# Fitting a nanobody to the strands and helix of holo-[acyl-carrier-protein] synthase

A surface of strands, loops and a short helix poses a mixed chemical problem. Its backbone groups and polar side chains already have good partners in water, so a binder must replace the hydrogen bonds it displaces while covering the scattered nonpolar patches. Here that surface belongs to holo-[acyl-carrier-protein] synthase from Thermoactinomycetaceae, and the binder is a nanobody.

Target sequence: MIIGIGIDLVEFVRLADIRITRLSERILTSREMETIPTETKRRLEWVAGRFAAKEAVAKAAGCGIGGQLSFQDITIIKGEKGCPSVELSTKSIAALGYQEDVHIHLSITHTNKTAAAFVVIEQRGGIK

Starting nanobody: EVQLVESGGGLVQPGGSLTLSCAASGFTSSDNKMAWYRQAPGKKRELVAGVESGGKTSYMDSVKGRFTISRDNAKNSVYLQMNSLRAEDTAVYYCAAIIRRNWYTQRTYWGQGTLVTVSS

All structures and binding outcomes here are computed predictions rather than measurements. Numbering runs sequentially along each chain, without an antibody scheme. Each candidate is made from, and compared with, the best design so far, called the reference. Target residues are labelled as such; all others are the nanobody's.

## The CDR loops along the target's strands and helix

The first candidate combines I98N and Y104H in CDR3. I98 rests on target I93, while Y104 lies against target H103 and H105 and pairs its backbone with target I104. The predicted outcome is a loss of affinity. N98 still meets target I93; H104 keeps the backbone pairing and hydrogen-bonds to target H105, but leaves target H103. A polar amide may suit the isoleucine poorly, though either mutation could be responsible.

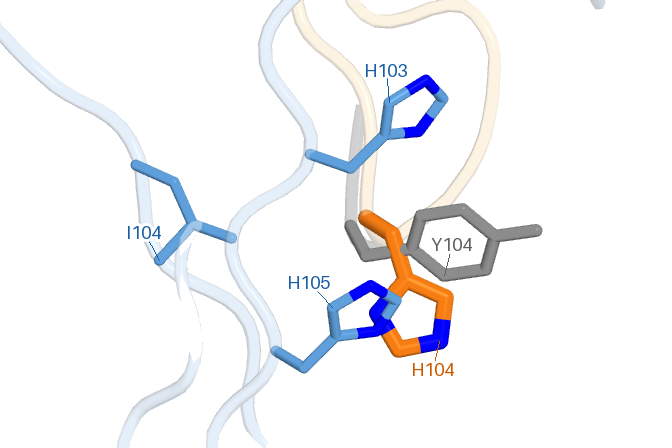
Y104H beside target H103, I104 and H105, with the old side chain gray, the new one orange and target residues blue. Each close-up shows one of several predicted models, with close polar atoms joined by dashes; a bond that most other predictions lack is treated as absent in the text.

Next come K33I in CDR1 and R100I in CDR3. Both original residues form salt bridges with target E87; K33 also leans on target S89, and R100 hydrogen-bonds to target S85. This variant, modelled against the target, shows a large loss in affinity. No reliable binding pose emerges, plausibly because the glutamate loses both its positive partners.

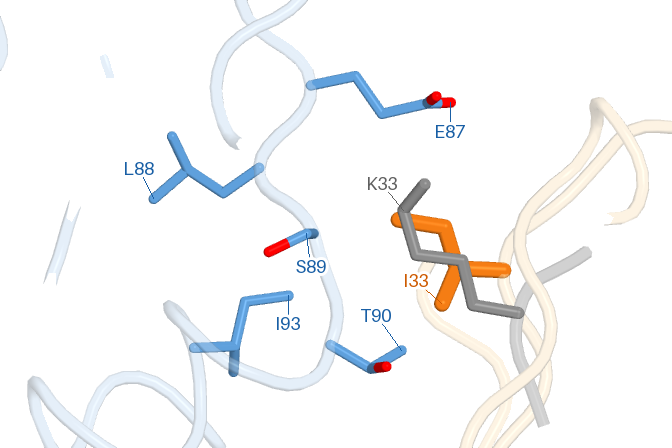
K33I with target E87, L88, S89, T90 and I93.

S58N changes a CDR2 serine with no steady contact, and comes with Y104H at the tyrosine beside the target's two histidines. If you make both, predicted binding goes up, and this becomes the reference. N58 hydrogen-bonds to target T90 on the helix, while H104 keeps both histidine contacts and the backbone pairing. The longer reach of asparagine is a likely explanation, although the two effects are not separated.

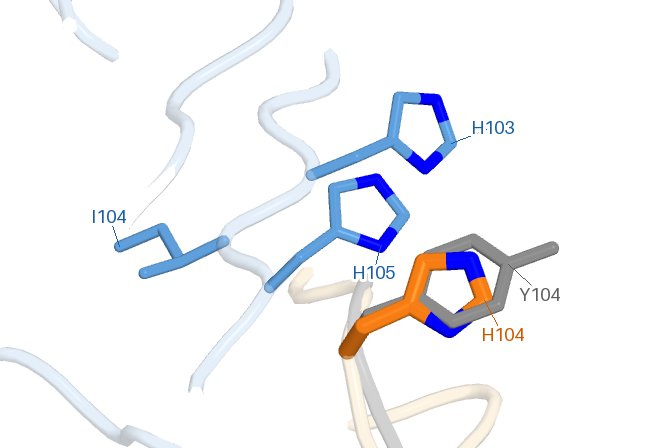
Y104H against target H103, I104 and H105.

W103R and T108D put new charges into CDR3. W103 covers target G79, with its backbone bonded to target S85; T108 sits against target Q99 and hydrogen-bonds to its backbone. The prediction is a large loss of affinity. The complex has no dependable geometry. Either charge could be costly to strip of water, and the aspartate would also lie near the target's acidic E100 and D101.

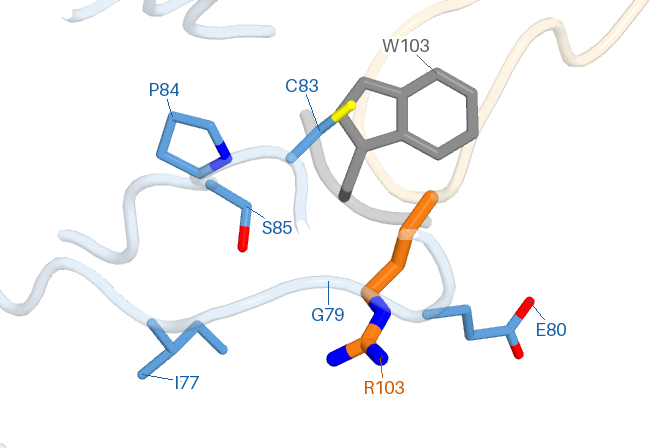
W103R near target I77, G79, E80, C83, P84 and S85.

I98V shortens the side chain on target I93, while R107E reverses the charge that pairs with target D101. Against the target, this variant has a large computed loss in affinity. It cannot be placed with confidence. Turning a salt bridge into a meeting of two acids is the obvious suspect, but valine's shorter reach may contribute.

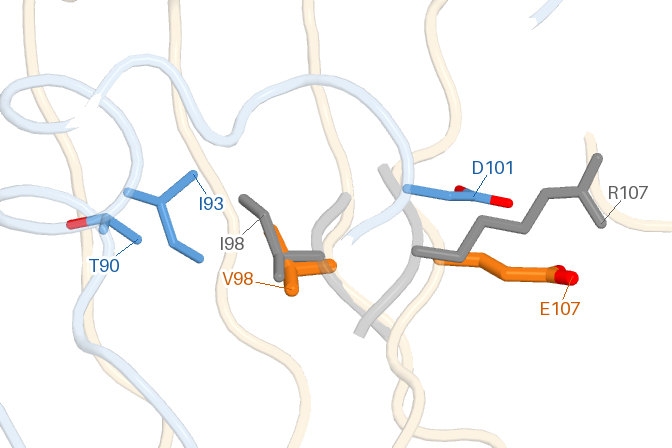
R107E and I98V laid onto the earlier design's pose, with target T90, I93 and D101.

I98D and H104N alter the contact with target I93 and the one with target H103 and H105. Make these together, and binding is expected to go down. D98 remains against the isoleucine, probably an uncomfortable place for a carboxylate. N104 keeps its backbone pairing and hydrogen-bonds to target H105, but packs against neither histidine. Elsewhere, T108 gains a backbone pairing with target Q99, and Q106 loses its bond to the backbone of target L88.

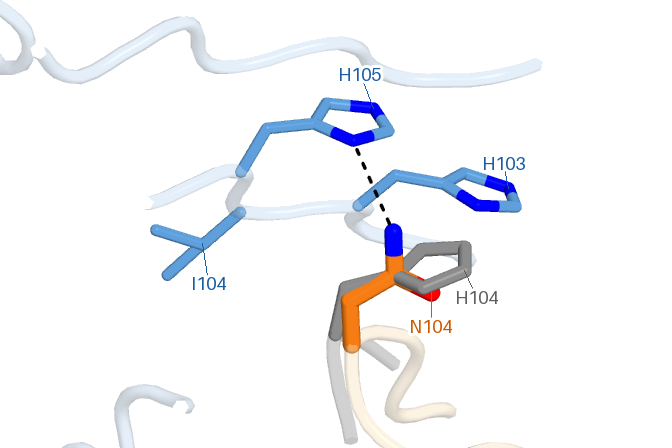
H104N beside target H103, I104 and H105.

## Around the target's T90 and I93

I98N now comes alone, replacing the hydrocarbon on target I93 with an amide of similar size. The predicted result is a large loss of affinity. N98 still touches target I93, so the contacts alone do not explain it. I infer that the amide gives up water without finding a hydrogen-bond partner.

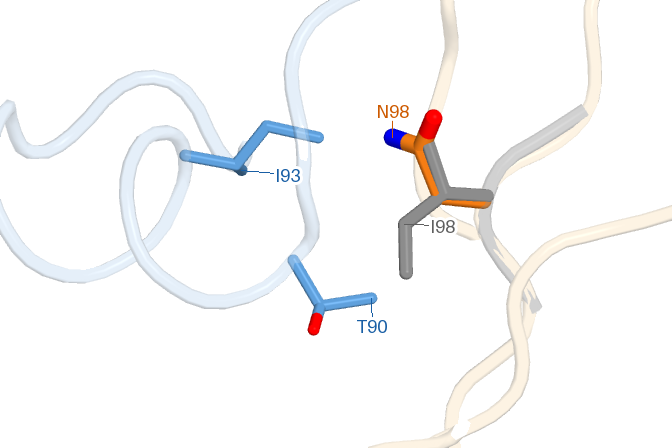
I98N with target T90 and I93.

E52S changes a CDR2 glutamate that lies on target S89 and hydrogen-bonds to both the backbone and side chain of target T90. The modelled variant shows a large loss in affinity. No trustworthy pose remains. Backbone NH groups at the start of a helix welcome a carboxylate, and serine probably lacks the reach as well as the charge.

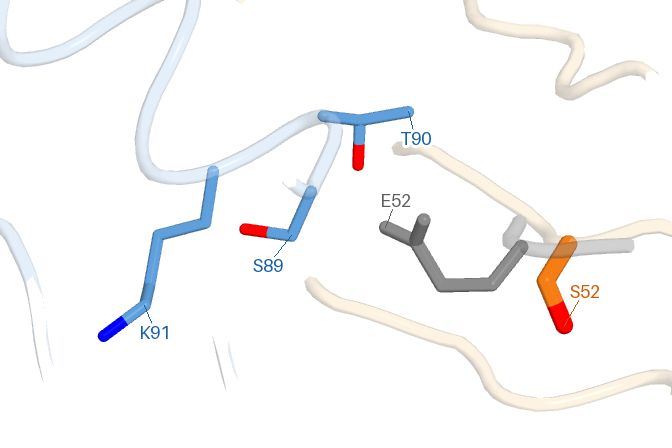
E52S laid onto the earlier design's pose, beside target S89, T90 and K91.

E52D keeps the charge at that same contact with target S89 and T90, on a side chain one methylene shorter. If you make it, predicted binding falls steeply. Again the pose is uncertain. Together with serine, this suggests that charge is insufficient and that glutamate's length matters.

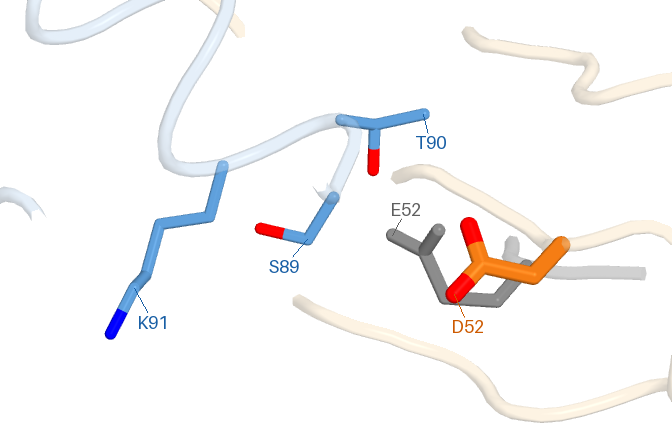
E52D beside target S89, T90 and K91.

## CDR3 from base to tip

T108Y puts a large aromatic ring where threonine nestles against target Q99 and bonds to its backbone. The computed outcome is a large loss of affinity. There is no convincing pose to inspect, but tyrosine may crowd the site, and it could hardly put its hydroxyl where threonine's sits.

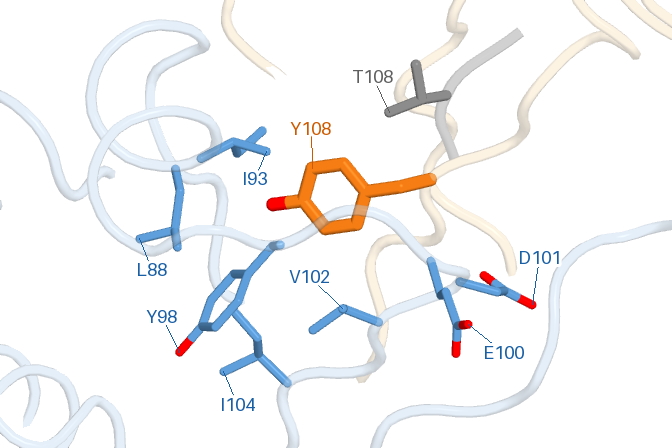
T108Y among target L88, I93, Y98, E100, D101, V102 and I104.

G50A adds a methyl where CDR2 only grazes target T90, and H104G removes the side chain lying on target H103 and H105. This variant shows a large predicted loss in affinity. A50 now presses on target T90, while G104 merely brushes the strands. N58 loses its bond to target T90, I98 its contact with target I93, and W103 its backbone bond to target S85. The methyl may displace the helix, or glycine may loosen CDR3, or both.

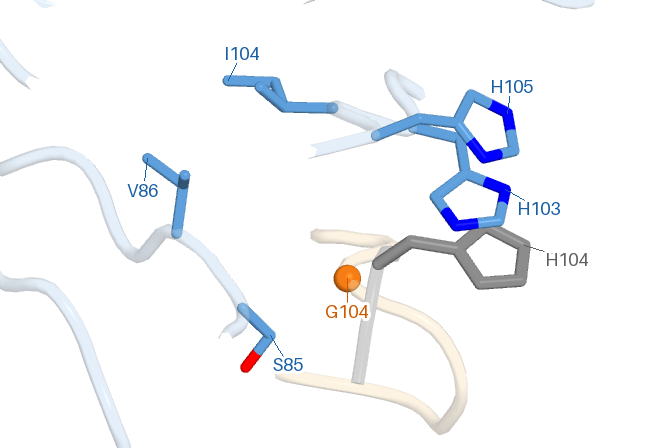
H104G with target S85, V86, H103, I104 and H105.

W103P and H104L replace the tryptophan on target G79 and S85 and the histidine on target H103 and H105. With both in place, predicted binding goes up, and the pair joins N58 in the reference. P103 only skims target S85 and V86, while L104 keeps both histidine contacts and the backbone pairing with target I104. K33 gains packing against target E87 and framework Y37 a hydrogen bond to target Q99, while T105 loses its bond to target H103. Proline may stiffen the loop and leucine may pack at less cost in desolvation, but neither can be credited separately.

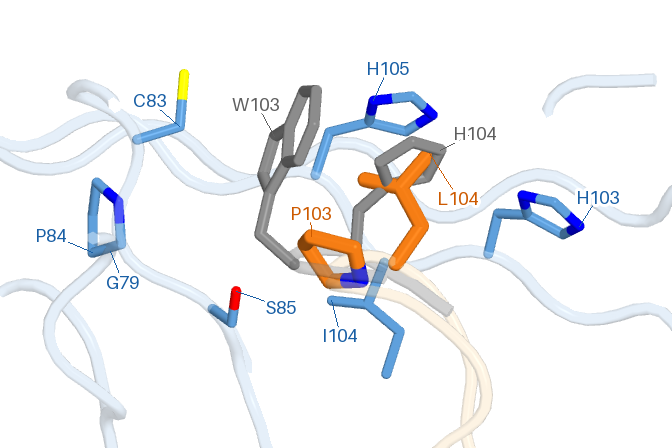
H104L and W103P with target G79, C83, P84, S85, H103, I104 and H105.

R100L removes an arginine that, in this reference, hydrogen-bonds to target S85. The prediction is a large loss of affinity. As in the candidate carrying isoleucine here, no reliable pose is found. A hydrocarbon side chain can neither bond to the serine nor offset nearby target E87, which probably accounts for the loss.

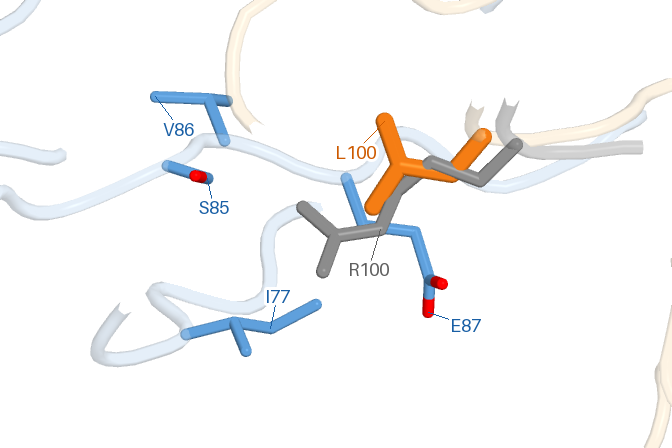
R100L beside target I77, S85, V86 and E87.

## The CDR2 rim and the helix face

G54D adds an acid at a CDR2 position with no steady target contact. Modelled against the target, the variant gains affinity and becomes the reference. D54 has no steady contact either, so the contacts do not explain the gain. An effect on loop shape or longer-range electrostatics is possible.

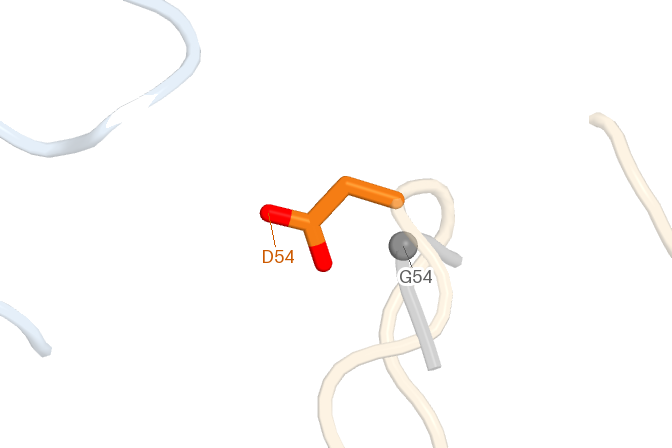
G54D, with no target residue close enough to be drawn.

K56R changes another CDR2 residue without a steady partner, and comes with I98N at the contact with target I93. If you make both, expected binding goes down. R56 reaches the backbone of target Q72, N98 stays on target I93, and K33 picks up target L88. However, R100 loses its salt bridge to target E87, and L104 loses both its packing on target H103 and its pairing with target I104. The new contacts apparently fail to compensate.

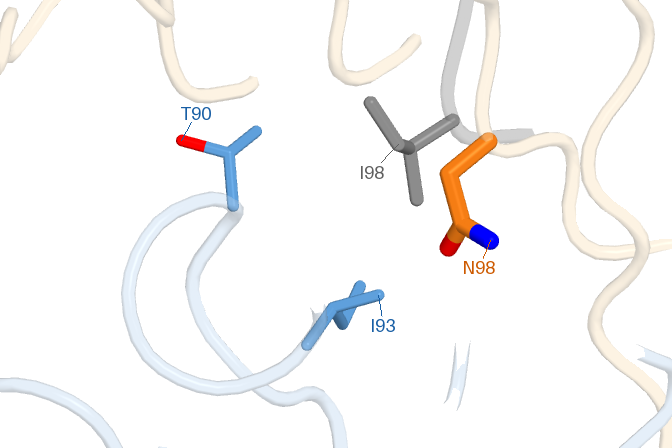
I98N near target T90 and I93.

I98N is then made alone in this reference, again replacing the isoleucine that rests on target I93. The predicted outcome is a large loss of affinity. N98 keeps that contact, but K33 no longer packs against target E87, and L104 again lets go of target H103 and the backbone of target I104. A polar residue here seems able to unsettle other parts of the interface.

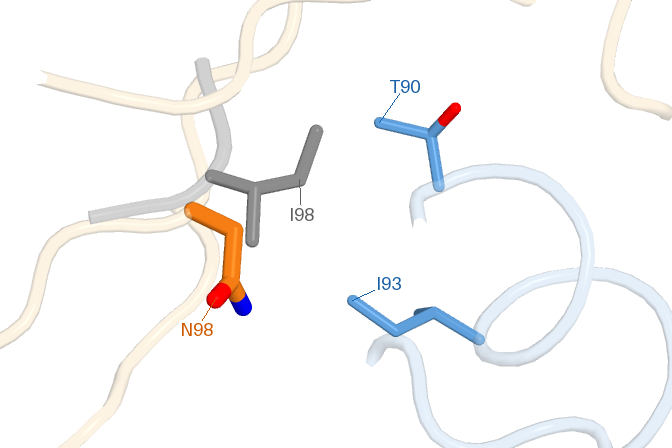
I98N alongside target T90 and I93.

## The whole interface

The best design carries G54D, S58N, W103P and Y104L relative to the start. It is predicted to bind far better than the starting nanobody, and its interface is modelled with confidence.

Final nanobody: EVQLVESGGGLVQPGGSLTLSCAASGFTSSDNKMAWYRQAPGKKRELVAGVESDGKTNYMDSVKGRFTISRDNAKNSVYLQMNSLRAEDTAVYYCAAIIRRNPLTQRTYWGQGTLVTVSS

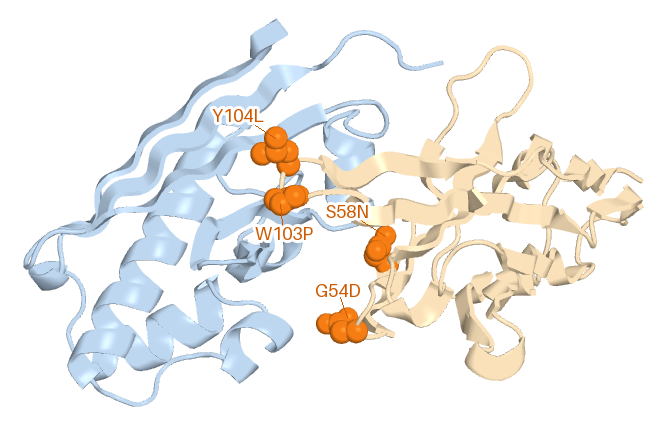
The final complex, with the target pale blue, the binder pale orange and side chains that differ from the start as orange spheres.

At the target's helix, the predictions favor polar partners near its start and nonpolar ones along its face. That means a full-length glutamate at 52 and an asparagine at 58 for target T90, an isoleucine at 98 for target I93, and framework Y37 and L47 over target A94. The target's acids are best met with positive side chains: K33 and R100 for target E87, and R107 for target D101.

Along the strands, they favor a residue at 104, such as leucine, that covers target H103 and H105 while pairing its backbone with target I104. Q106 bonds to the backbone of target L88, and a small hydroxyl-bearing T108 joins W110 against target Q99. Proline at 103 is favored in company with L104, and aspartate at 54 helps for reasons the contacts leave open.

The predictions argue most directly against shortening E52, putting a polar residue at 98, making 100 hydrophobic or placing a bulky ring at 108. Removing the charge at 33, acids at 107 or 108, arginine at 103, valine at 98, alanine at 50, and glycine or asparagine at 104 also warrant caution, though each appears only alongside another mutation.